# Reading the interface of a minibinder and a MaoC family dehydratase

A tyrosine stood out at this site, an aromatic ring at the end of a β-strand studded with arginines. Nearby helices offered methionines and a proline. The target was a MaoC family dehydratase from an unclassified Saccharopolyspora, possibly a single domain of that protein, and the binder had 72 residues.

Target sequence: MTEAGEQLPEHRIGPVSAEKMKTMSALMRDANPIHFDESAVRALGLGERVINQGPLNQAYVLDMLSRWAGGADRVRGVRLRYLGTVFAGDHLCARGTVREVADEEGRRVAICDVQLDVLGGRTVLSGTATVLLEENR

Starting binder: MNIPKGIEVEASYSDGVLEIVIKSKKPMTRRQWLLVTGIALAIAYEQGYPKYFDSYDKEQEKRLVKALAALQ

All structures and binding effects described here came from computation, and none from measurement.

In the starting model, the binder's second strand paired with the target strand running from Arg76 to Tyr82. Its first helix lay against target Met24, Pro55 and Leu62, and its second reached target Met28 and Arg29. Each candidate was made from the best design so far, called the parent, and compared with it. Substitutions always refer to the binder.

## Candidate 1: I22N and Y52N

When it came to I22N and Y52N, predicted binding got much worse. Binder Ile22 had rested against target Val78 and shared a backbone hydrogen bond with it. Asn22 bonded to target Arg76 instead, and the strand slipped, so that target Tyr82 paired with binder Gly16 in place of Leu18. Binder residue 52 lost only a faint contact with target Asn32. Losing a hydrophobic anchor at 22 was the likelier cause, though it was not tested alone. The parent was kept.

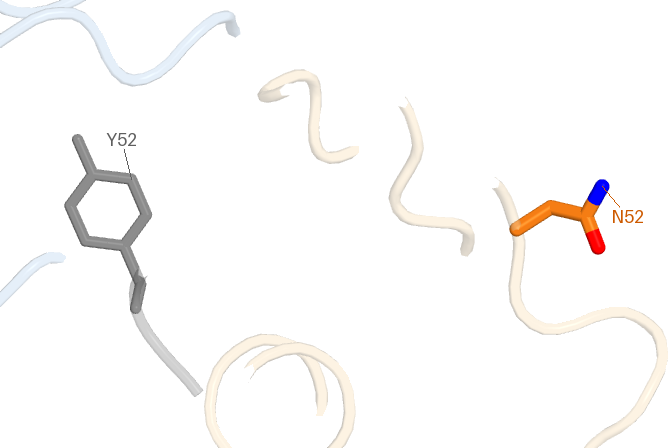
Y52N, with the old binder laid onto the new pose and no target residue near enough to draw; in close-ups the old side chain is gray, the new one orange and target residues blue. The close-ups each come from a single predicted structure, whose polar contacts are dashed; a bond that most other predictions lack is treated as absent in the text.

## Candidate 2: L34I, T37A and R63Y

Once L34I, T37A and R63Y were introduced, the predicted interaction strengthened. Binder Ile34 kept target Met24 and exchanged Pro55 for Met28 and Ala59. Binder Ala37 stayed against target Pro55 but gave up the threonine's hydrogen bond to Gln58.

Binder Arg63 had sat beside target Arg29, two positive charges together. Tyr63 removed that pairing, lay against target Met28 and Arg29, and hydrogen-bonded to the backbone of Leu27. Less repulsion and a closer fit were plausible reasons, but the credit belonged to the three substitutions jointly. This candidate became the parent.

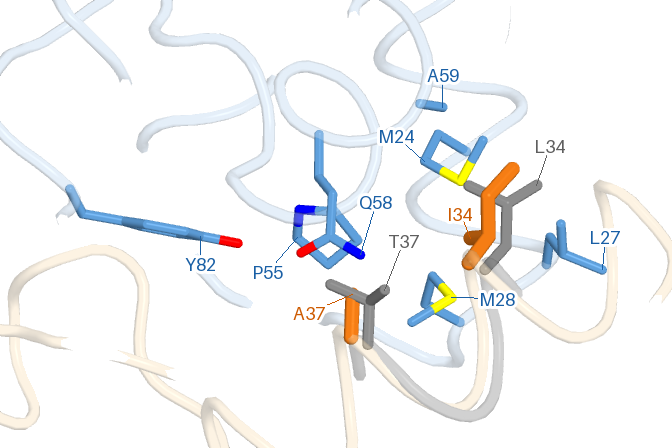
L34I and T37A among target Met24, Met28, Pro55, Gln58 and Ala59.

## Candidate 3: F53G and D54Q

Grafting F53G and D54Q onto the parent improved its predicted grip. Binder Asp54 had made no lasting contact, whereas Gln54 lay against target Asn32 and hydrogen-bonded to its backbone. Binder Phe53 had only brushed target Asn32, and Gly53 only brushed Leu44. The flexible glycine may have let the loop bring the longer, neutral glutamine into place. Both substitutions were carried forward in the new parent.

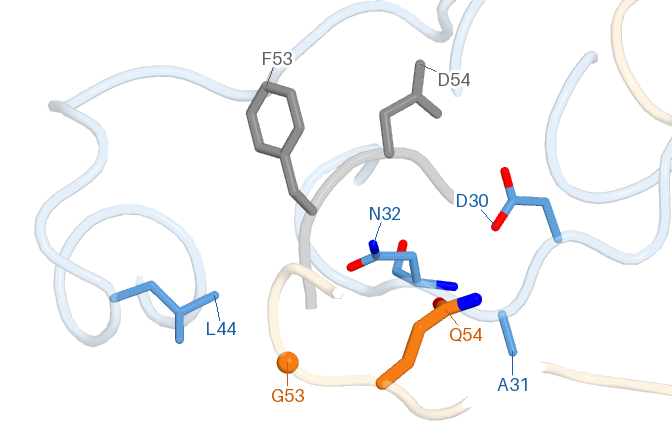
D54Q and F53G near target Asp30, Ala31, Asn32 and Leu44, with the old binder laid onto the new pose.

## Candidate 4: E19Y, K26D and W33L

The E19Y, K26D and W33L variant was predicted to bind far less strongly, and its placement on the target could not be modelled reliably. In the parent, binder Glu19 formed a salt bridge with target Arg79, Lys26 grazed target Arg76, and Trp33 spanned target Leu62, Val75, Arg76 and Gly77. Leucine could hardly cover the area of an indole ring, making W33L a suspect, but there were no trustworthy new contacts to check. The candidate was discarded.

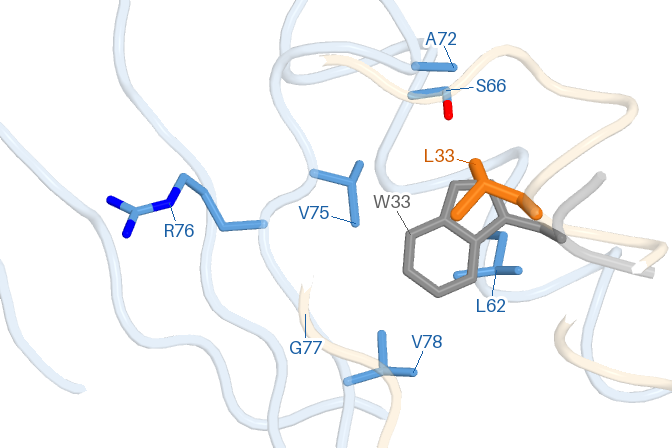
W33L beside target Leu62, Val75, Arg76 and Gly77.

## Candidate 5: E19Q and I20L

With E19Q and I20L, predicted binding stayed about where it was. Binder Gln19 lost the salt bridge but still lay along target Arg79 and Arg81. Binder Leu20 kept the backbone bond to target Leu80 and the contact with Tyr82. The charge at 19 therefore seemed dispensable in this setting. The parent remained.

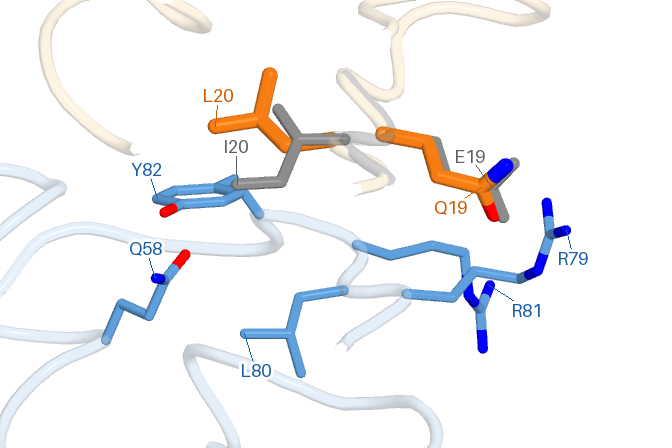
I20L and E19Q along target Arg79, Leu80, Arg81 and Tyr82.

## Candidate 6: S55N and Q60T

Once S55N and Q60T were in place, the modelled interaction weakened. Neither side chain at binder position 55 held a stable contact. Binder Gln60 had hydrogen-bonded to the backbone of target Met28 and leaned on Arg29, while Thr60 only bonded to the backbone of Arg29. Threonine was probably too short to reproduce the glutamine's fit. Neither change was kept.

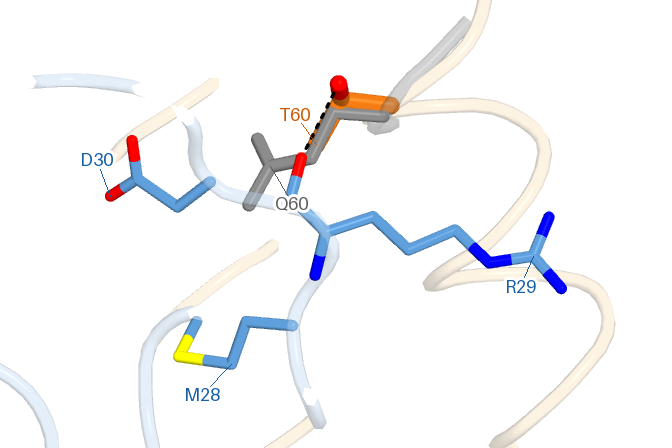
Q60T beside target Met28, Arg29 and Asp30.

## Candidate 7: E19A, K23Q and Y63N

Adding E19A, K23Q and Y63N to the parent loosened its predicted grip. Binder Ala19 lost the salt bridge and the close contact with target Arg79 and Arg81, while residue 23 stayed peripheral. Binder Asn63 kept target Arg29 but lost Met28 and the bond to Leu27. Shortening two well-placed side chains apparently cost more than was returned by a new salt bridge from binder Lys51 to target Asp30. The parent stood.

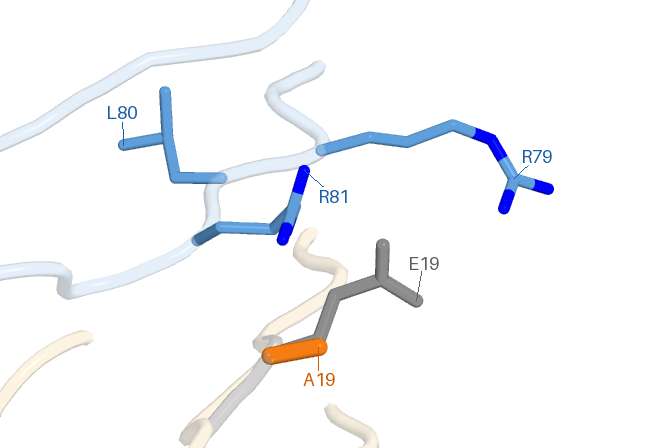
E19A facing target Arg79, Leu80 and Arg81.

## Candidate 8: K26R and Y52L

The K26R and Y52L variant was expected to bind about as strongly as the parent. Binder Arg26 grazed target Arg76, as the lysine had. In this parent, Tyr52 rested on target Ile34 and Leu46 and used its backbone to hydrogen-bond to Asn32. Leu52 preserved all of this, suggesting that the patch did not require an aromatic ring. The parent was retained.

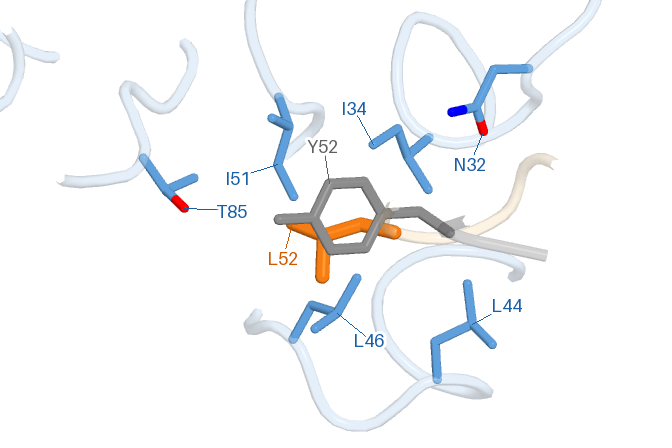
Y52L near target Asn32, Ile34, Leu44 and Leu46.

## Candidate 9: I20N, S24Q and Y52W

As for I20N, S24Q and Y52W, predicted binding got worse. Binder Asn20 kept its contacts with target Leu80 and Tyr82, though a polar amide probably suited the ring less well. Binder Gln24 added contacts with target Val75 and Arg76, while binder Trp33 lost its own with Arg76. Binder Trp52 stayed on the hydrophobic patch but lost the backbone bond to target Asn32. Any of these could have contributed, and none was carried forward.

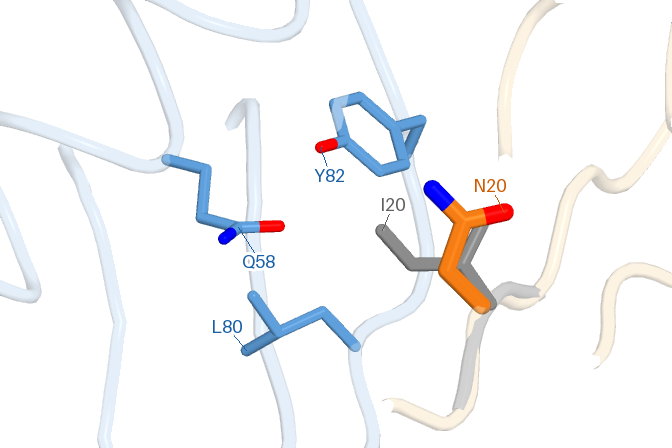
I20N near target Gln58, Leu80 and Tyr82.

## Candidate 10: G53H and Y63R

After G53H and Y63R were introduced, the predicted interaction weakened. Binder Arg63 touched target Arg29 but lost Met28 and the hydrogen bond to Leu27. Binder His53 found no stable partner, and neighbouring Gln54 let go of target Asn32. This fitted the idea that glycine helped position the loop, although the change at 63 could also explain the decline. The parent was kept.

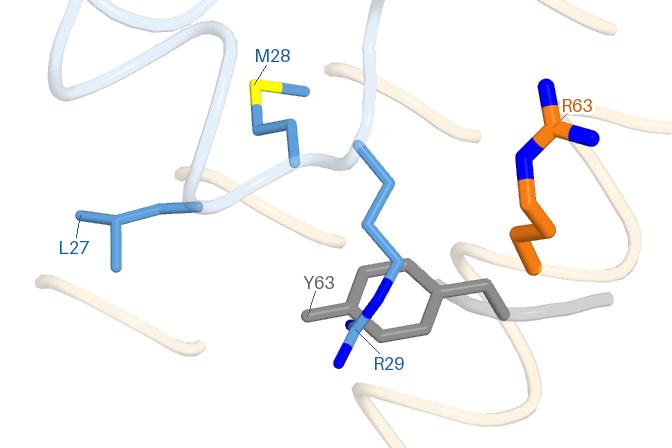
Y63R beside target Leu27, Met28 and Arg29.

## Candidate 11: E19D, P27M and I34F

Grafting on E19D, P27M and I34F loosened the modelled grip. Binder Asp19 kept the salt bridge to target Arg79 but no longer reached Arg81. Binder Met27 rested on target Asp73, as the proline had. Binder Phe34 kept target Met24 and Met28 and traded Ala59 for Pro55 and Leu56. Its bulk may have nudged the helix, since binder Arg30 came off target Leu62. The candidate was set aside.

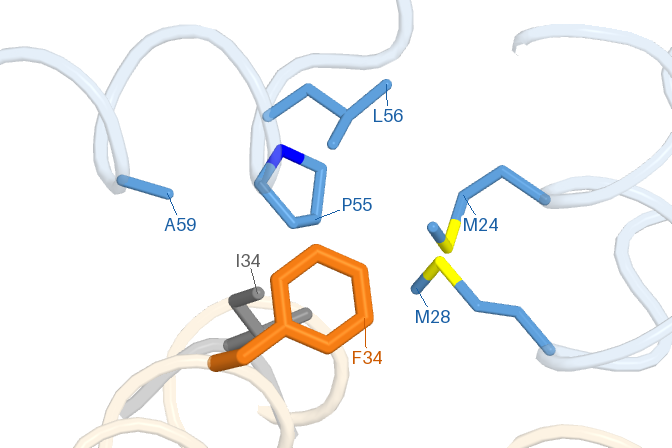
I34F among target Met24, Met28, Pro55, Leu56 and Ala59.

## Candidate 12: L18F, G38S and L64F

The L18F, G38S and L64F variant was predicted to bind less strongly. Each position kept its target partners: Tyr82 for Phe18, Met28 for Phe64, and faintly Met28 and Pro55 for Ser38. The losses lay elsewhere, as binder Ile34, Tyr52 and Gln60 left target Met24, Ile34 and Arg29, respectively. Three larger side chains may together have disturbed the fit. The parent remained.

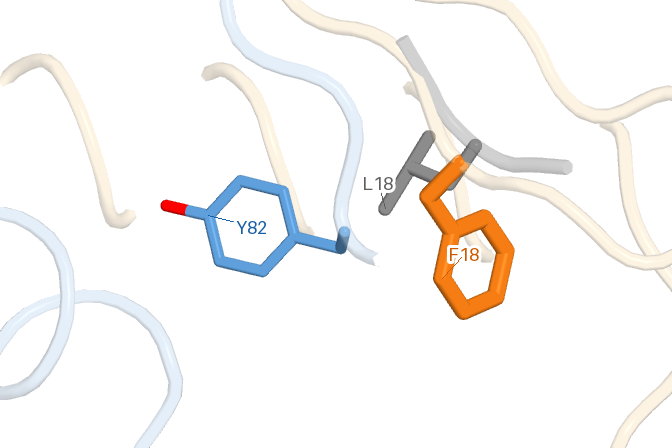
L18F against target Tyr82.

## Candidate 13: I22E, L41W and Y63L

When it came to I22E, L41W and Y63L, predicted binding fell sharply. Binder Glu22 left target Val78 for a salt bridge with Arg76, and the strand slipped as it had with Asn22. Binder Trp41 kept the leucine's contacts with target Gly54, Pro55 and Tyr82, while Leu63 only skimmed target Leu27 and Arg29. Two different polar residues at 22 had now accompanied the same shift, suggesting that isoleucine held the strand in register. The candidate was discarded.

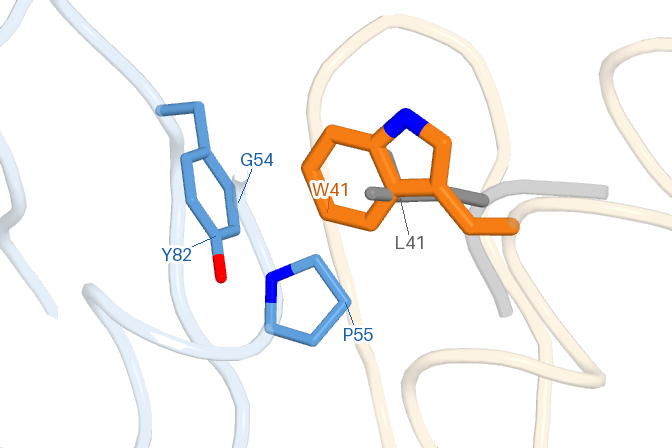
L41W near target Gly54, Pro55 and Tyr82.

## Candidate 14: V17A and S55N

Once V17A and S55N were introduced, the predicted interaction persisted largely unaltered. Binder Ala17 lost the valine's close contact with target Arg81, but binder Ser14 gained hydrogen bonds to that arginine, perhaps offsetting this and other losses, including the bond from binder Gln54 to target Asn32. Binder Asn55 again had no stable partner. Its tolerance here pointed to Q60T as the likelier liability in candidate 6. The parent was retained.

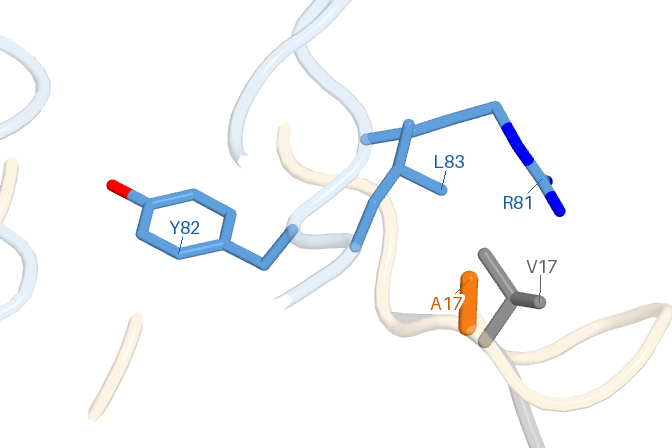
V17A near target Arg81, Tyr82 and Leu83.

## Candidate 15: R30F, Y52M and Q60F

Placing R30F, Y52M and Q60F on the parent loosened its predicted grip. Binder Phe30 spread over target Ala59, Leu62, Asp63 and Ala72 but lost the salt bridge to Asp63. Binder Met52 lost the backbone bond to target Asn32. Binder Phe60 touched target Met28 and Asp30 but could not supply the glutamine's hydrogen bond. Added hydrophobic contact apparently failed to repay the polar losses, and the parent stood.

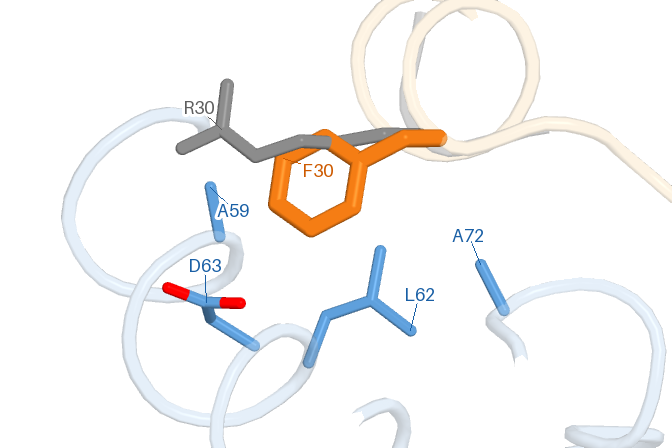
R30F among target Ala59, Leu62, Asp63 and Ala72.

## Candidate 16: R30N and Y45S

The R30N and Y45S variant was computed to bind about as strongly as the parent. Binder Asn30 gave up the salt bridge to target Asp63 and the contact with Leu62, and residue 45 had no lasting target contact before or after. The bridge thus seemed expendable, making its loss alone a poor explanation for candidate 15. The parent was kept.

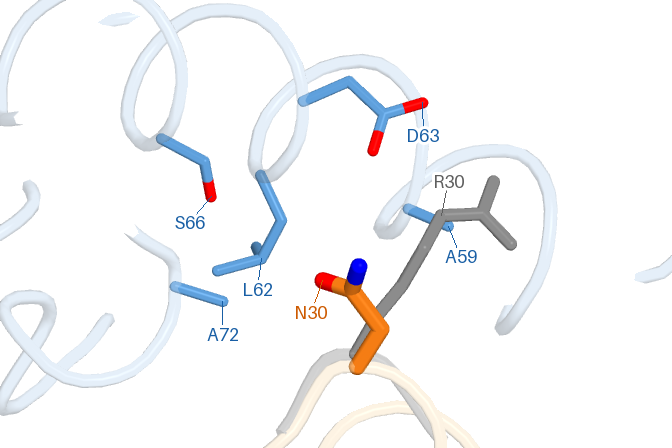
R30N near target Leu62, Asp63, Ser66 and Ala72.

## Candidate 17: I20M, A37P and Y63F

With I20M, A37P and Y63F, predicted binding got much worse. Binder Met20 kept its contacts with target Leu80 and Tyr82. Binder Phe63, lacking the hydroxyl, lost the bond to target Leu27 along with the contact with Met28, and binder Gln54 left target Asn32. Binder Pro37 touched target Pro55 and Gln58, but proline lacks the backbone NH that a helix needs and may have strained this one. The contacts alone did not explain so large a drop. The parent remained.

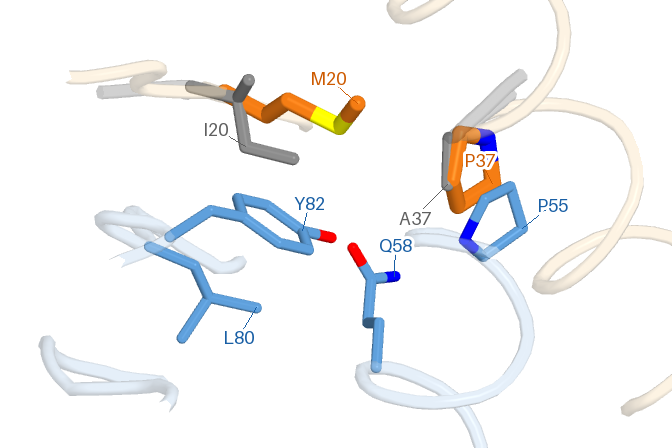
I20M and A37P near target Pro55, Gln58, Leu80 and Tyr82.

## What this target wanted from a binder

The best design was candidate 3, carrying L34I, T37A, F53G, D54Q and R63Y. It was predicted to bind better than the starting design, and its interface was modelled with confidence.

Final binder: MNIPKGIEVEASYSDGVLEIVIKSKKPMTRRQWILVAGIALAIAYEQGYPKYGQSYDKEQEKYLVKALAALQ

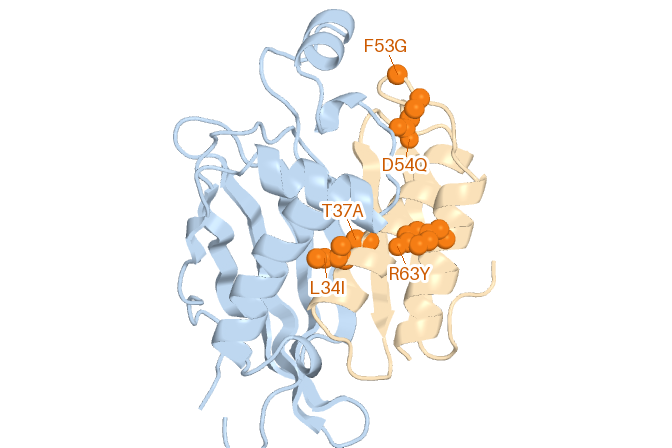
The whole final complex, with the target pale blue, the binder pale orange and side chains that differ from the start as orange spheres.

Because substitutions came in groups, preferences at single positions remained inferences. The predictions favored a binder strand paired in register with target Arg76 to Tyr82, with hydrophobic Ile22 against target Val78 and aliphatic residues at 18 and 20 against target Tyr82. Binder position 19 suited glutamate or glutamine, long enough to reach both target Arg79 and Arg81.

On the binder's first helix, they favored the broad ring of Trp33 over target Leu62 and Val75, Ile34 against the two target methionines, and a small Ala37 and aliphatic Leu41 at target Pro55. In the binder's loop, they favored tyrosine or leucine at 52 against target Ile34 and Leu46, followed by Gly53 and Gln54 near target Asn32. On the second helix, they favored Gln60 and Tyr63, which could both lie against target Arg29 and donate hydrogen bonds to the nearby backbone. Every candidate that replaced either one fared worse.

Binder positions 17, 26, 45 and 55 tolerated the changes seen in the neutral candidates, and neither the salt bridge at 19 nor the one at 30 appeared essential. The predictions argued against polar residues at binder position 22, proline within the first helix, shrinking Trp33, a positive charge beside target Arg29, and extra bulk where a side chain already fitted.